Designing a minibinder against a Bellilinea zinc-finger domain-containing protein

The target sequence, possibly one domain of the full protein: MAGRCAEAWRLFCEVERQITLARLEQVDEEEYPPYVESITRYRSHLRSCPQCQTMLAELREISDRKESKA

The starting binder, 91 residues long: MEEELEELMKLKLERLRNVPNPTEDDVEDIFANFSMSAFHLMQREIEKAKKKGGSKETKEELYRLYRRAVKEFRQKLLKVFDEAKRKQEQQ

This is the structural model for those sequences.
Amino acid sequence: MAGRCAEAWRLFCEVERQITLARLEQVDEEEYPPYVESITRYRSHLRSCPQCQTMLAELREISDRKESKA
Amino acid sequence: MEEELEELMKLKLERLRNVPNPTEDDVEDIFANFSMSAFHLMQREIEKAKKKGGSKETKEELYRLYRRAVKEFRQKLLKVFDEAKRKQEQQ
């Protein structure tokens, strides 16, 4: 049974929370330091986590099929 | 991006259909995986648009599409879960 990576989900939810906060302040999230920090932690985890890499590989297969049809 | 999101939805819905006696945890796991995957796809599309000189408006449109897909997926996922529970009750 495929579960979710709990650490990835925790970090991802923090990213979304920071996007919401940035938009409430009417600031582009890319210029909002708490978002930058949160997305950096999330991406770092993705790079080092085999379970997350399996998820990303599935996405690449979908994208590769689209490019092959073009 | 919409075609890739549709393909991802189909794959993740089928994943739940293939779980014997699914639980609420199975639903949450699949939803989490879809949400993160859809976000990653959106980020890739934003980067592609930036290379083509894309605008802030393009980024906002991609974010809205991503959010809509997550909302739609949650609704479809819960329907598949309800169908699975109903099928178990008939057996």

The site is mostly helical. The binder's first helix lies by target Glu58, Ile62 and Lys66, its second crosses a hydrophobic patch around target Trp9, Phe12 and Met55, and its third meets target Glu16, Arg23 and an acidic loop. Nothing here is measured: the complexes are computer models, and every outcome is a prediction drawn from them.

Each candidate is built on and compared with the reference, the best design so far. Residues belong to the binder unless marked as the target's.

1. What happens with serine in place of Asp26, which has no steady contact, and phenylalanine in place of Met36, which nestles among target Ala8, Trp9, Phe12, Tyr42 and Met55? The candidate ranks far lower than the starting design. Phe36 loses target Trp9 and Phe12, suggesting that a rigid ring fits this hollow less well than flexible methionine.

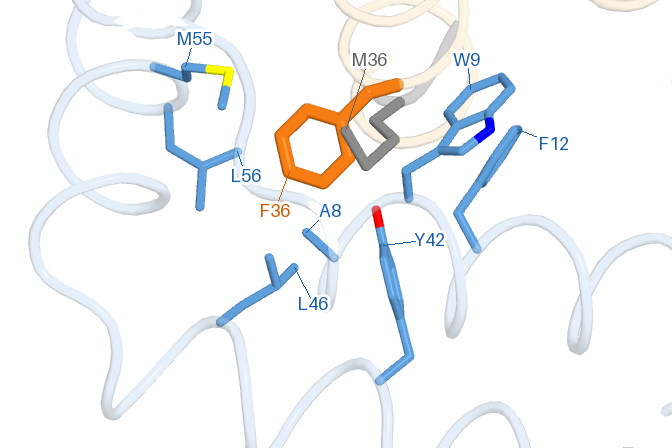
Phenylalanine (orange) in place of Met36 (gray), with target residues including Trp9, Phe12 and Met55 in blue. In every panel, a dashed line is a polar contact in that particular model; the discussion ignores those that don't recur across predictions.

2. How does the binder fare with arginine in place of Leu11, which rests against target Ile62, and isoleucine in place of loop residue Val19, which grazes target Met1? It is predicted to bind more tightly and becomes the reference. Arg11 keeps target Ile62 and forms salt bridges to target Glu58 and Glu61, while Ile19 has no steady partner. The new bridges probably outweigh the nearby positive charge of target Arg65 and the loss of its bridge to Glu7.

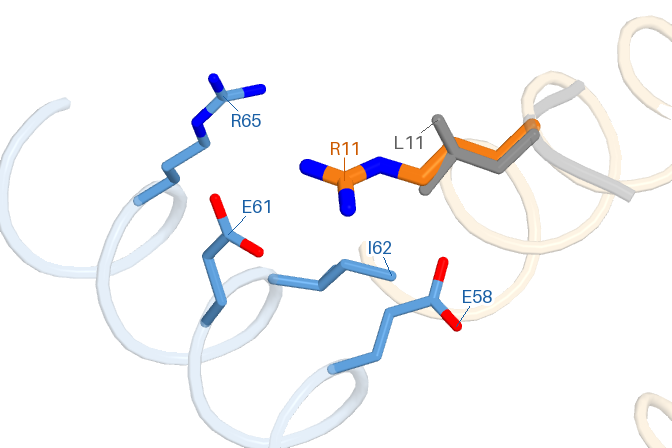
Arginine in place of Leu11, beside target Glu58, Glu61, Ile62 and Arg65.

3. On the second helix, Ser37 touches target Leu59, Arg44 hydrogen-bonds to target Ser63, and Lys50 pairs with target Glu30. What follows from glycine, methionine and arginine in their respective places? The swaps are predicted to strengthen binding, and this candidate becomes the reference. Arg50 keeps the salt bridge, Gly37 and Met44 only brush the old partners, and Lys48 bonds to target Ser63 as Glu4 lets go of it. These contacts do not readily explain the gain.

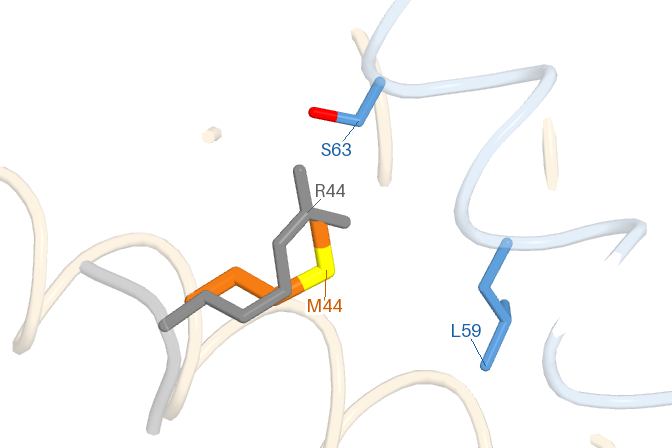
Methionine in place of Arg44, near target Leu59 and Ser63.

4. Asp29 pairs with target Arg4, Ala32 sits against target Trp9, and Lys48 reaches target Ser63 and Glu67. What about leucine in place of both Asp29 and Ala32, with arginine in place of Lys48? Predicted binding is much weaker. Arg48 keeps both partners, but Leu29 cannot form the salt bridge. Leu32 still meets target Trp9 while Phe31 loses it, perhaps because the added bulk shifts the helix.

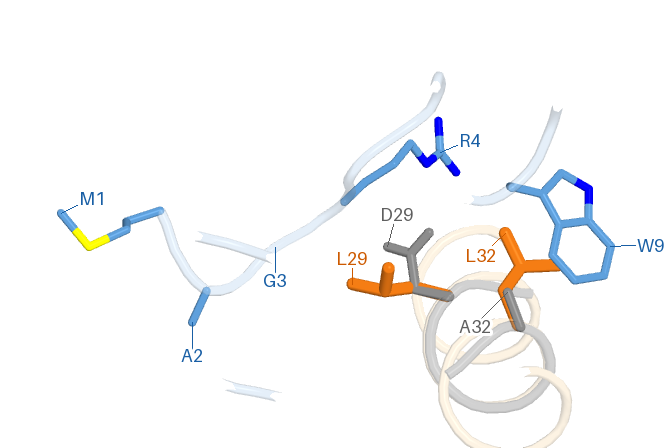
Leucines in place of Asp29 and Ala32, by target Gly3, Arg4 and Trp9.

5. What is the effect of lysine in place of Arg11, which bridges target Glu58 and Glu61, and leucine in place of Glu28, whose backbone hydrogen-bonds to target Arg4? The candidate ranks lower. The bridges and the backbone bond disappear, and Asn33 loses target Gly3 and Arg4. Lysine keeps the charge but may lack the reach of arginine's broad tip, though either swap could be responsible.

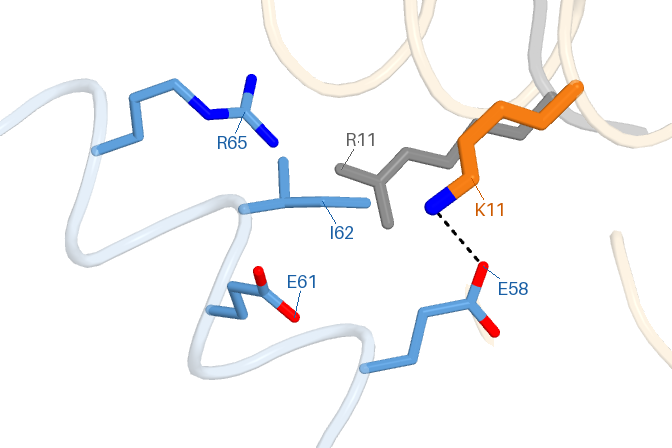
Lysine in place of Arg11, near target Glu58, Glu61 and Ile62.

6. Does anything change with arginine in place of Lys48, the partner of target Ser63 and Glu67, and methionine in place of Leu78, which has no steady contact? The ranking stays about level, and the reference stands. Arg48 keeps the hydrogen bond to target Ser63 but drops the salt bridge, which may therefore contribute little.

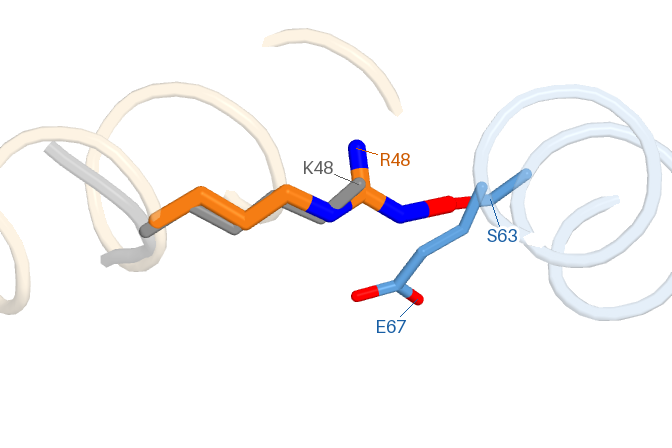
Arginine in place of Lys48, with target Ser63 and Glu67.

7. Met36 sits in the hydrophobic patch, Met44 skims target Ser63, and Lys59 pairs with target Asp28, Glu29 and Glu30. What if lysine, aspartate and glutamate take their respective places? This combination is predicted to weaken binding. Lys36 loses target Tyr42, and neither Asp44 nor Glu59 finds a steady partner. Putting a charge in the patch and turning an acid toward the acidic loop are both plausible costs.

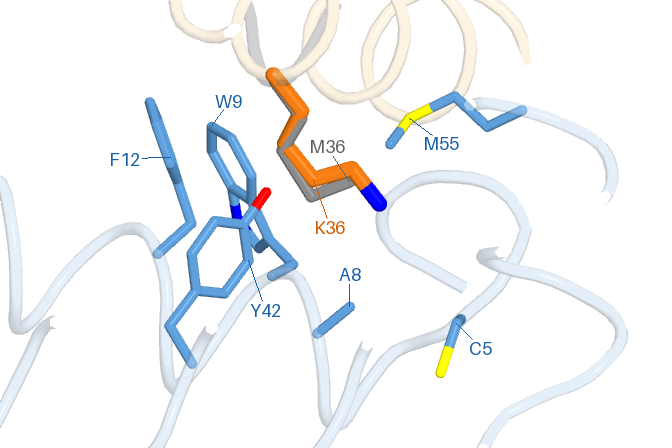
Lysine in place of Met36, among target Trp9, Phe12, Tyr42 and Met55.

8. How does arginine in place of Lys48, beside target Ser63 and Glu67, fare alongside glutamate in place of Lys10, which has no lasting contact? Predicted binding is essentially unchanged, and neither swap is kept. Glu10 stays clear of the target, and Arg48 now holds target Glu67 but loses target Ser63, so that hydrogen bond also looks dispensable.

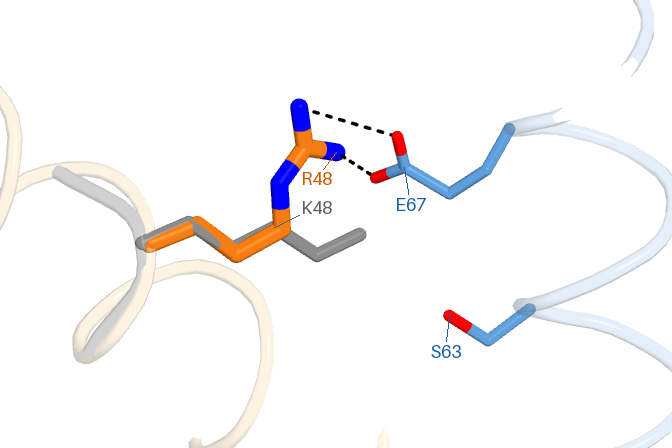
Arginine in place of Lys48, near target Ser63 and Glu67.

9. Glu3 forms a salt bridge with target Lys66, Arg11 with target Glu58 and Glu61, and Glu60 with target Arg23. What do glutamine, histidine and leucine do in their respective places? The candidate is predicted to bind more weakly. All those bridges vanish, leaving His11 and Leu60 with only glancing contacts. Lost charge pairing is the likely cause, but no single swap can be blamed.

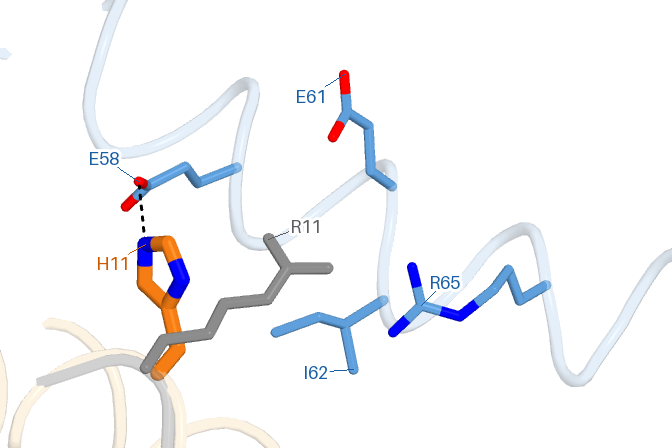
Histidine in place of Arg11, by target Glu58, Glu61 and Ile62.

10. Ala32 touches target Trp9, while Gln43 and Tyr66 hydrogen-bond to target Arg43 and Glu16. Where does a candidate rank with phenylalanine in place of Ala32, aspartate in place of Gln43 and lysine in place of Tyr66? It ranks far lower. Asp43 and Lys66 form salt bridges with the same partners, but Phe32 spreads onto target Arg4 and Phe31 again loses target Trp9. Crowding at position 32 is a likely explanation.

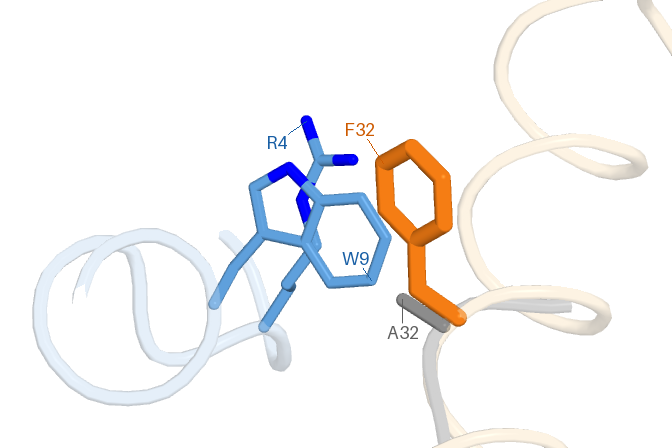
Phenylalanine in place of Ala32, beside target Arg4 and Trp9.

11. Arg11 bridges target Glu58 and Glu61, His40 lies against target Leu56 and Leu59, and Tyr66 bonds to target Glu16. What comes of tryptophan, tyrosine and methionine in their respective places? Binding is predicted to weaken. Tyr40 keeps the leucines, Met66 loses the hydrogen bond, and Trp11 covers target Glu58 and Ile62 without salt bridges. The missing arginine is again a reasonable suspect.

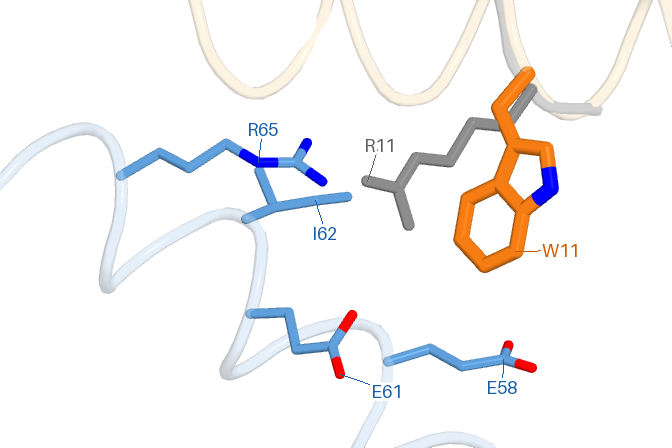
Tryptophan in place of Arg11, with target Glu58, Glu61 and Ile62.

12. What about tryptophan in place of Leu8, which touches target Leu59 and Ile62, and valine in place of Met36 in the hydrophobic patch? This candidate ranks lower. Trp8 adds target Met55 and Glu58 to its contacts, while Val36 loses target Ala8, and Glu28 and Asn33 lose their holds on target Arg4. Short, branched valine may underfill the hollow, though the bulky tryptophan could also contribute.

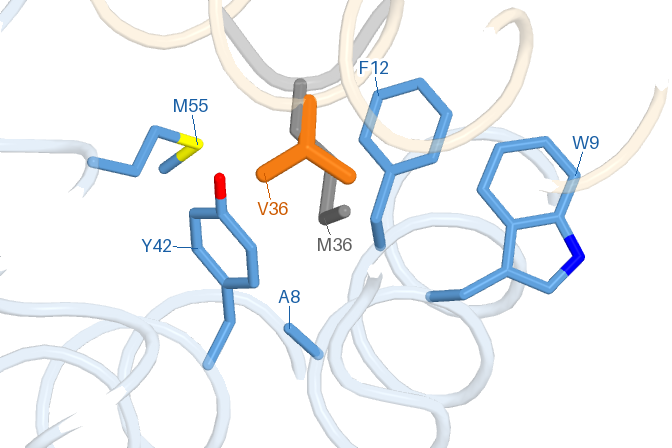
Valine in place of Met36, among target Ala8, Trp9, Phe12, Tyr42 and Met55.

13. What results from tyrosine in place of Met36, in that same patch, and methionine in place of Gln43, which bonds to target Arg43? The binder is predicted to bind far more weakly. Tyr36 misses target Trp9 and Tyr42, and Met43 gives up the hydrogen bond. As with phenylalanine, an aromatic ring seems a poor shape for the hollow.

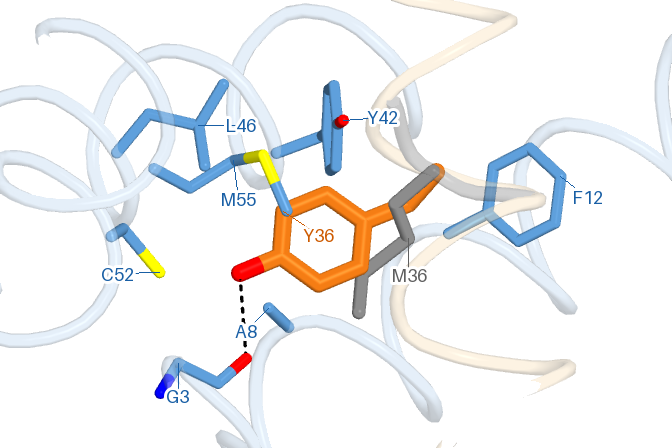
Tyrosine in place of Met36, near target Ala8, Phe12, Tyr42 and Met55.

14. How does the binder respond to histidine in place of Lys12, which pairs with target Glu58, and tryptophan in place of Ala32, next to target Trp9? It ranks much lower. Arg15 takes over the bridge to target Glu58. Trp32 contacts target Arg4 and Trp9, but Phe31 loses its contact and Glu28 and Asn33 lose their hydrogen bonds to the target, again suggesting crowding.

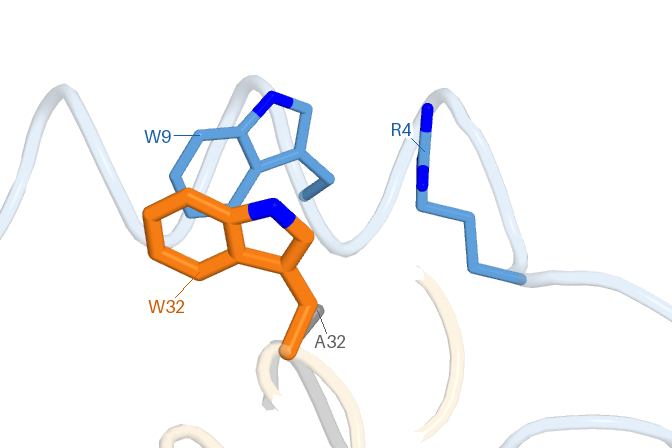
Tryptophan in place of Ala32, by target Arg4 and Trp9.

15. What happens with valine in place of Ala32, against target Trp9, and arginine in place of Leu41, against target Leu59? The pair is predicted to weaken binding greatly. Arg41 trades the hydrophobic contact for a hydrogen bond to target Ser63. Val32 touches target Arg4 and Trp9, and Phe31 once more loses its contact, so even modest extra bulk here may be too much.

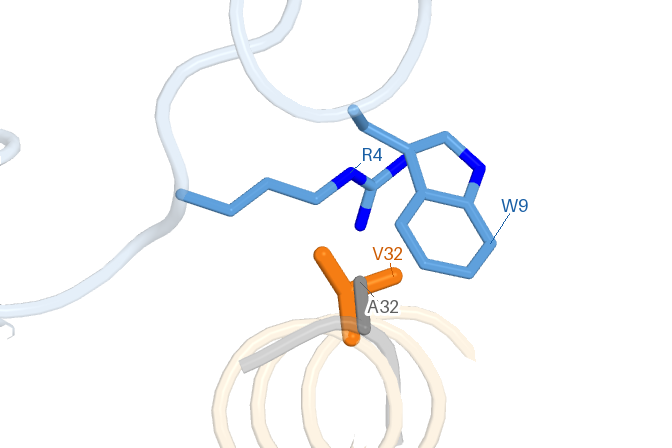
Valine in place of Ala32, with target Arg4 and Trp9.

16. Glu4 touches target Ile62 and pairs with target Lys66, while Lys12 pairs with target Glu58. What do serine in place of Glu4 and glutamine in place of Lys12 bring? The candidate ranks about the same, so the reference stays. Both bridges go, but Arg15 picks up target Glu58, which may compensate in part.

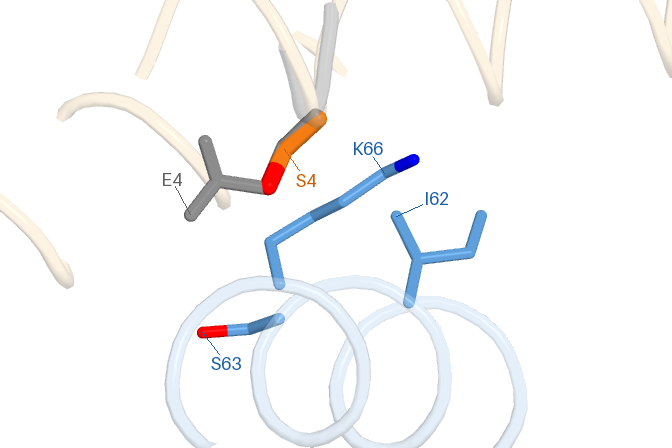
Serine in place of Glu4, near target Ile62, Ser63 and Lys66.

17. What follows from threonine in place of Glu4, beside target Ile62 and Lys66, and aspartate in place of Tyr66, which bonds to target Glu16? Predicted binding hardly moves, and the swaps are not kept. Thr4 retains both neighbors without the salt bridge. Asp66 puts a like charge near target Glu16, which also loses its hydrogen bond from Tyr63. The contacts do not explain why this is tolerated.

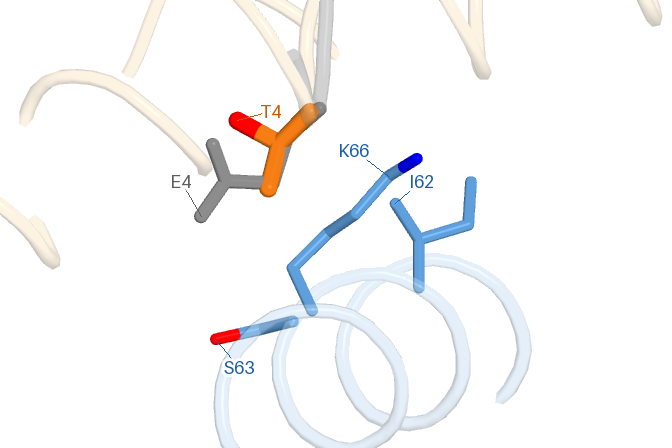
Threonine in place of Glu4, beside target Ile62, Ser63 and Lys66.

The best design overall is candidate 3, which carries Arg11, Ile19, Gly37, Met44 and Arg50. It ranks higher than the start, and its interface is modeled with confidence.

Its sequence: MEEELEELMKRKLERLRNIPNPTEDDVEDIFANFSMGAFHLMQMEIEKARKKGGSKETKEELYRLYRRAVKEFRQKLLKVFDEAKRKQEQQ

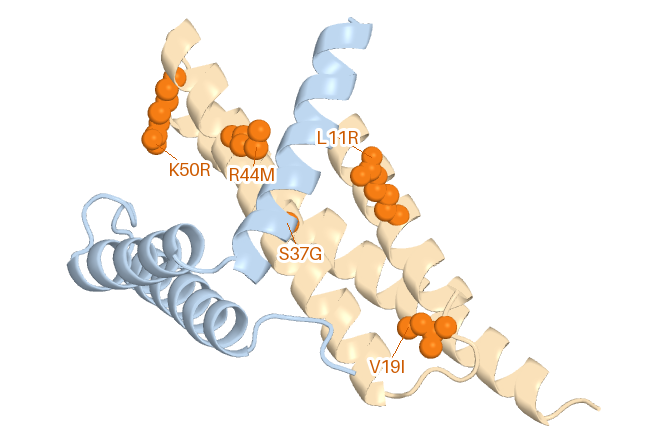
The final complex, with the target pale blue, the binder pale orange and side chains that differ from the start as orange spheres.

The predictions favor a close hydrophobic fit along the second helix: flexible methionine at 36 among target Ala8, Trp9, Phe12, Tyr42 and Met55, and small alanine at 32, which appears to let Phe31 reach target Trp9. On the first helix they favor arginine at 11, spanning target Glu58 and Glu61. These are inferences from recurring patterns, since no swap is tested alone.

Phe39, His40 and Tyr63 extend the modeled interface, and Lys59 and Glu60 complement the target's acidic loop and its Arg23, though their separate contributions are unknown. Positions 4 and 48 seem to accept other polar side chains. The predictions argue against anything larger than alanine at 32, against aromatic, charged or short branched residues at 36, and against giving up the arginine at 11.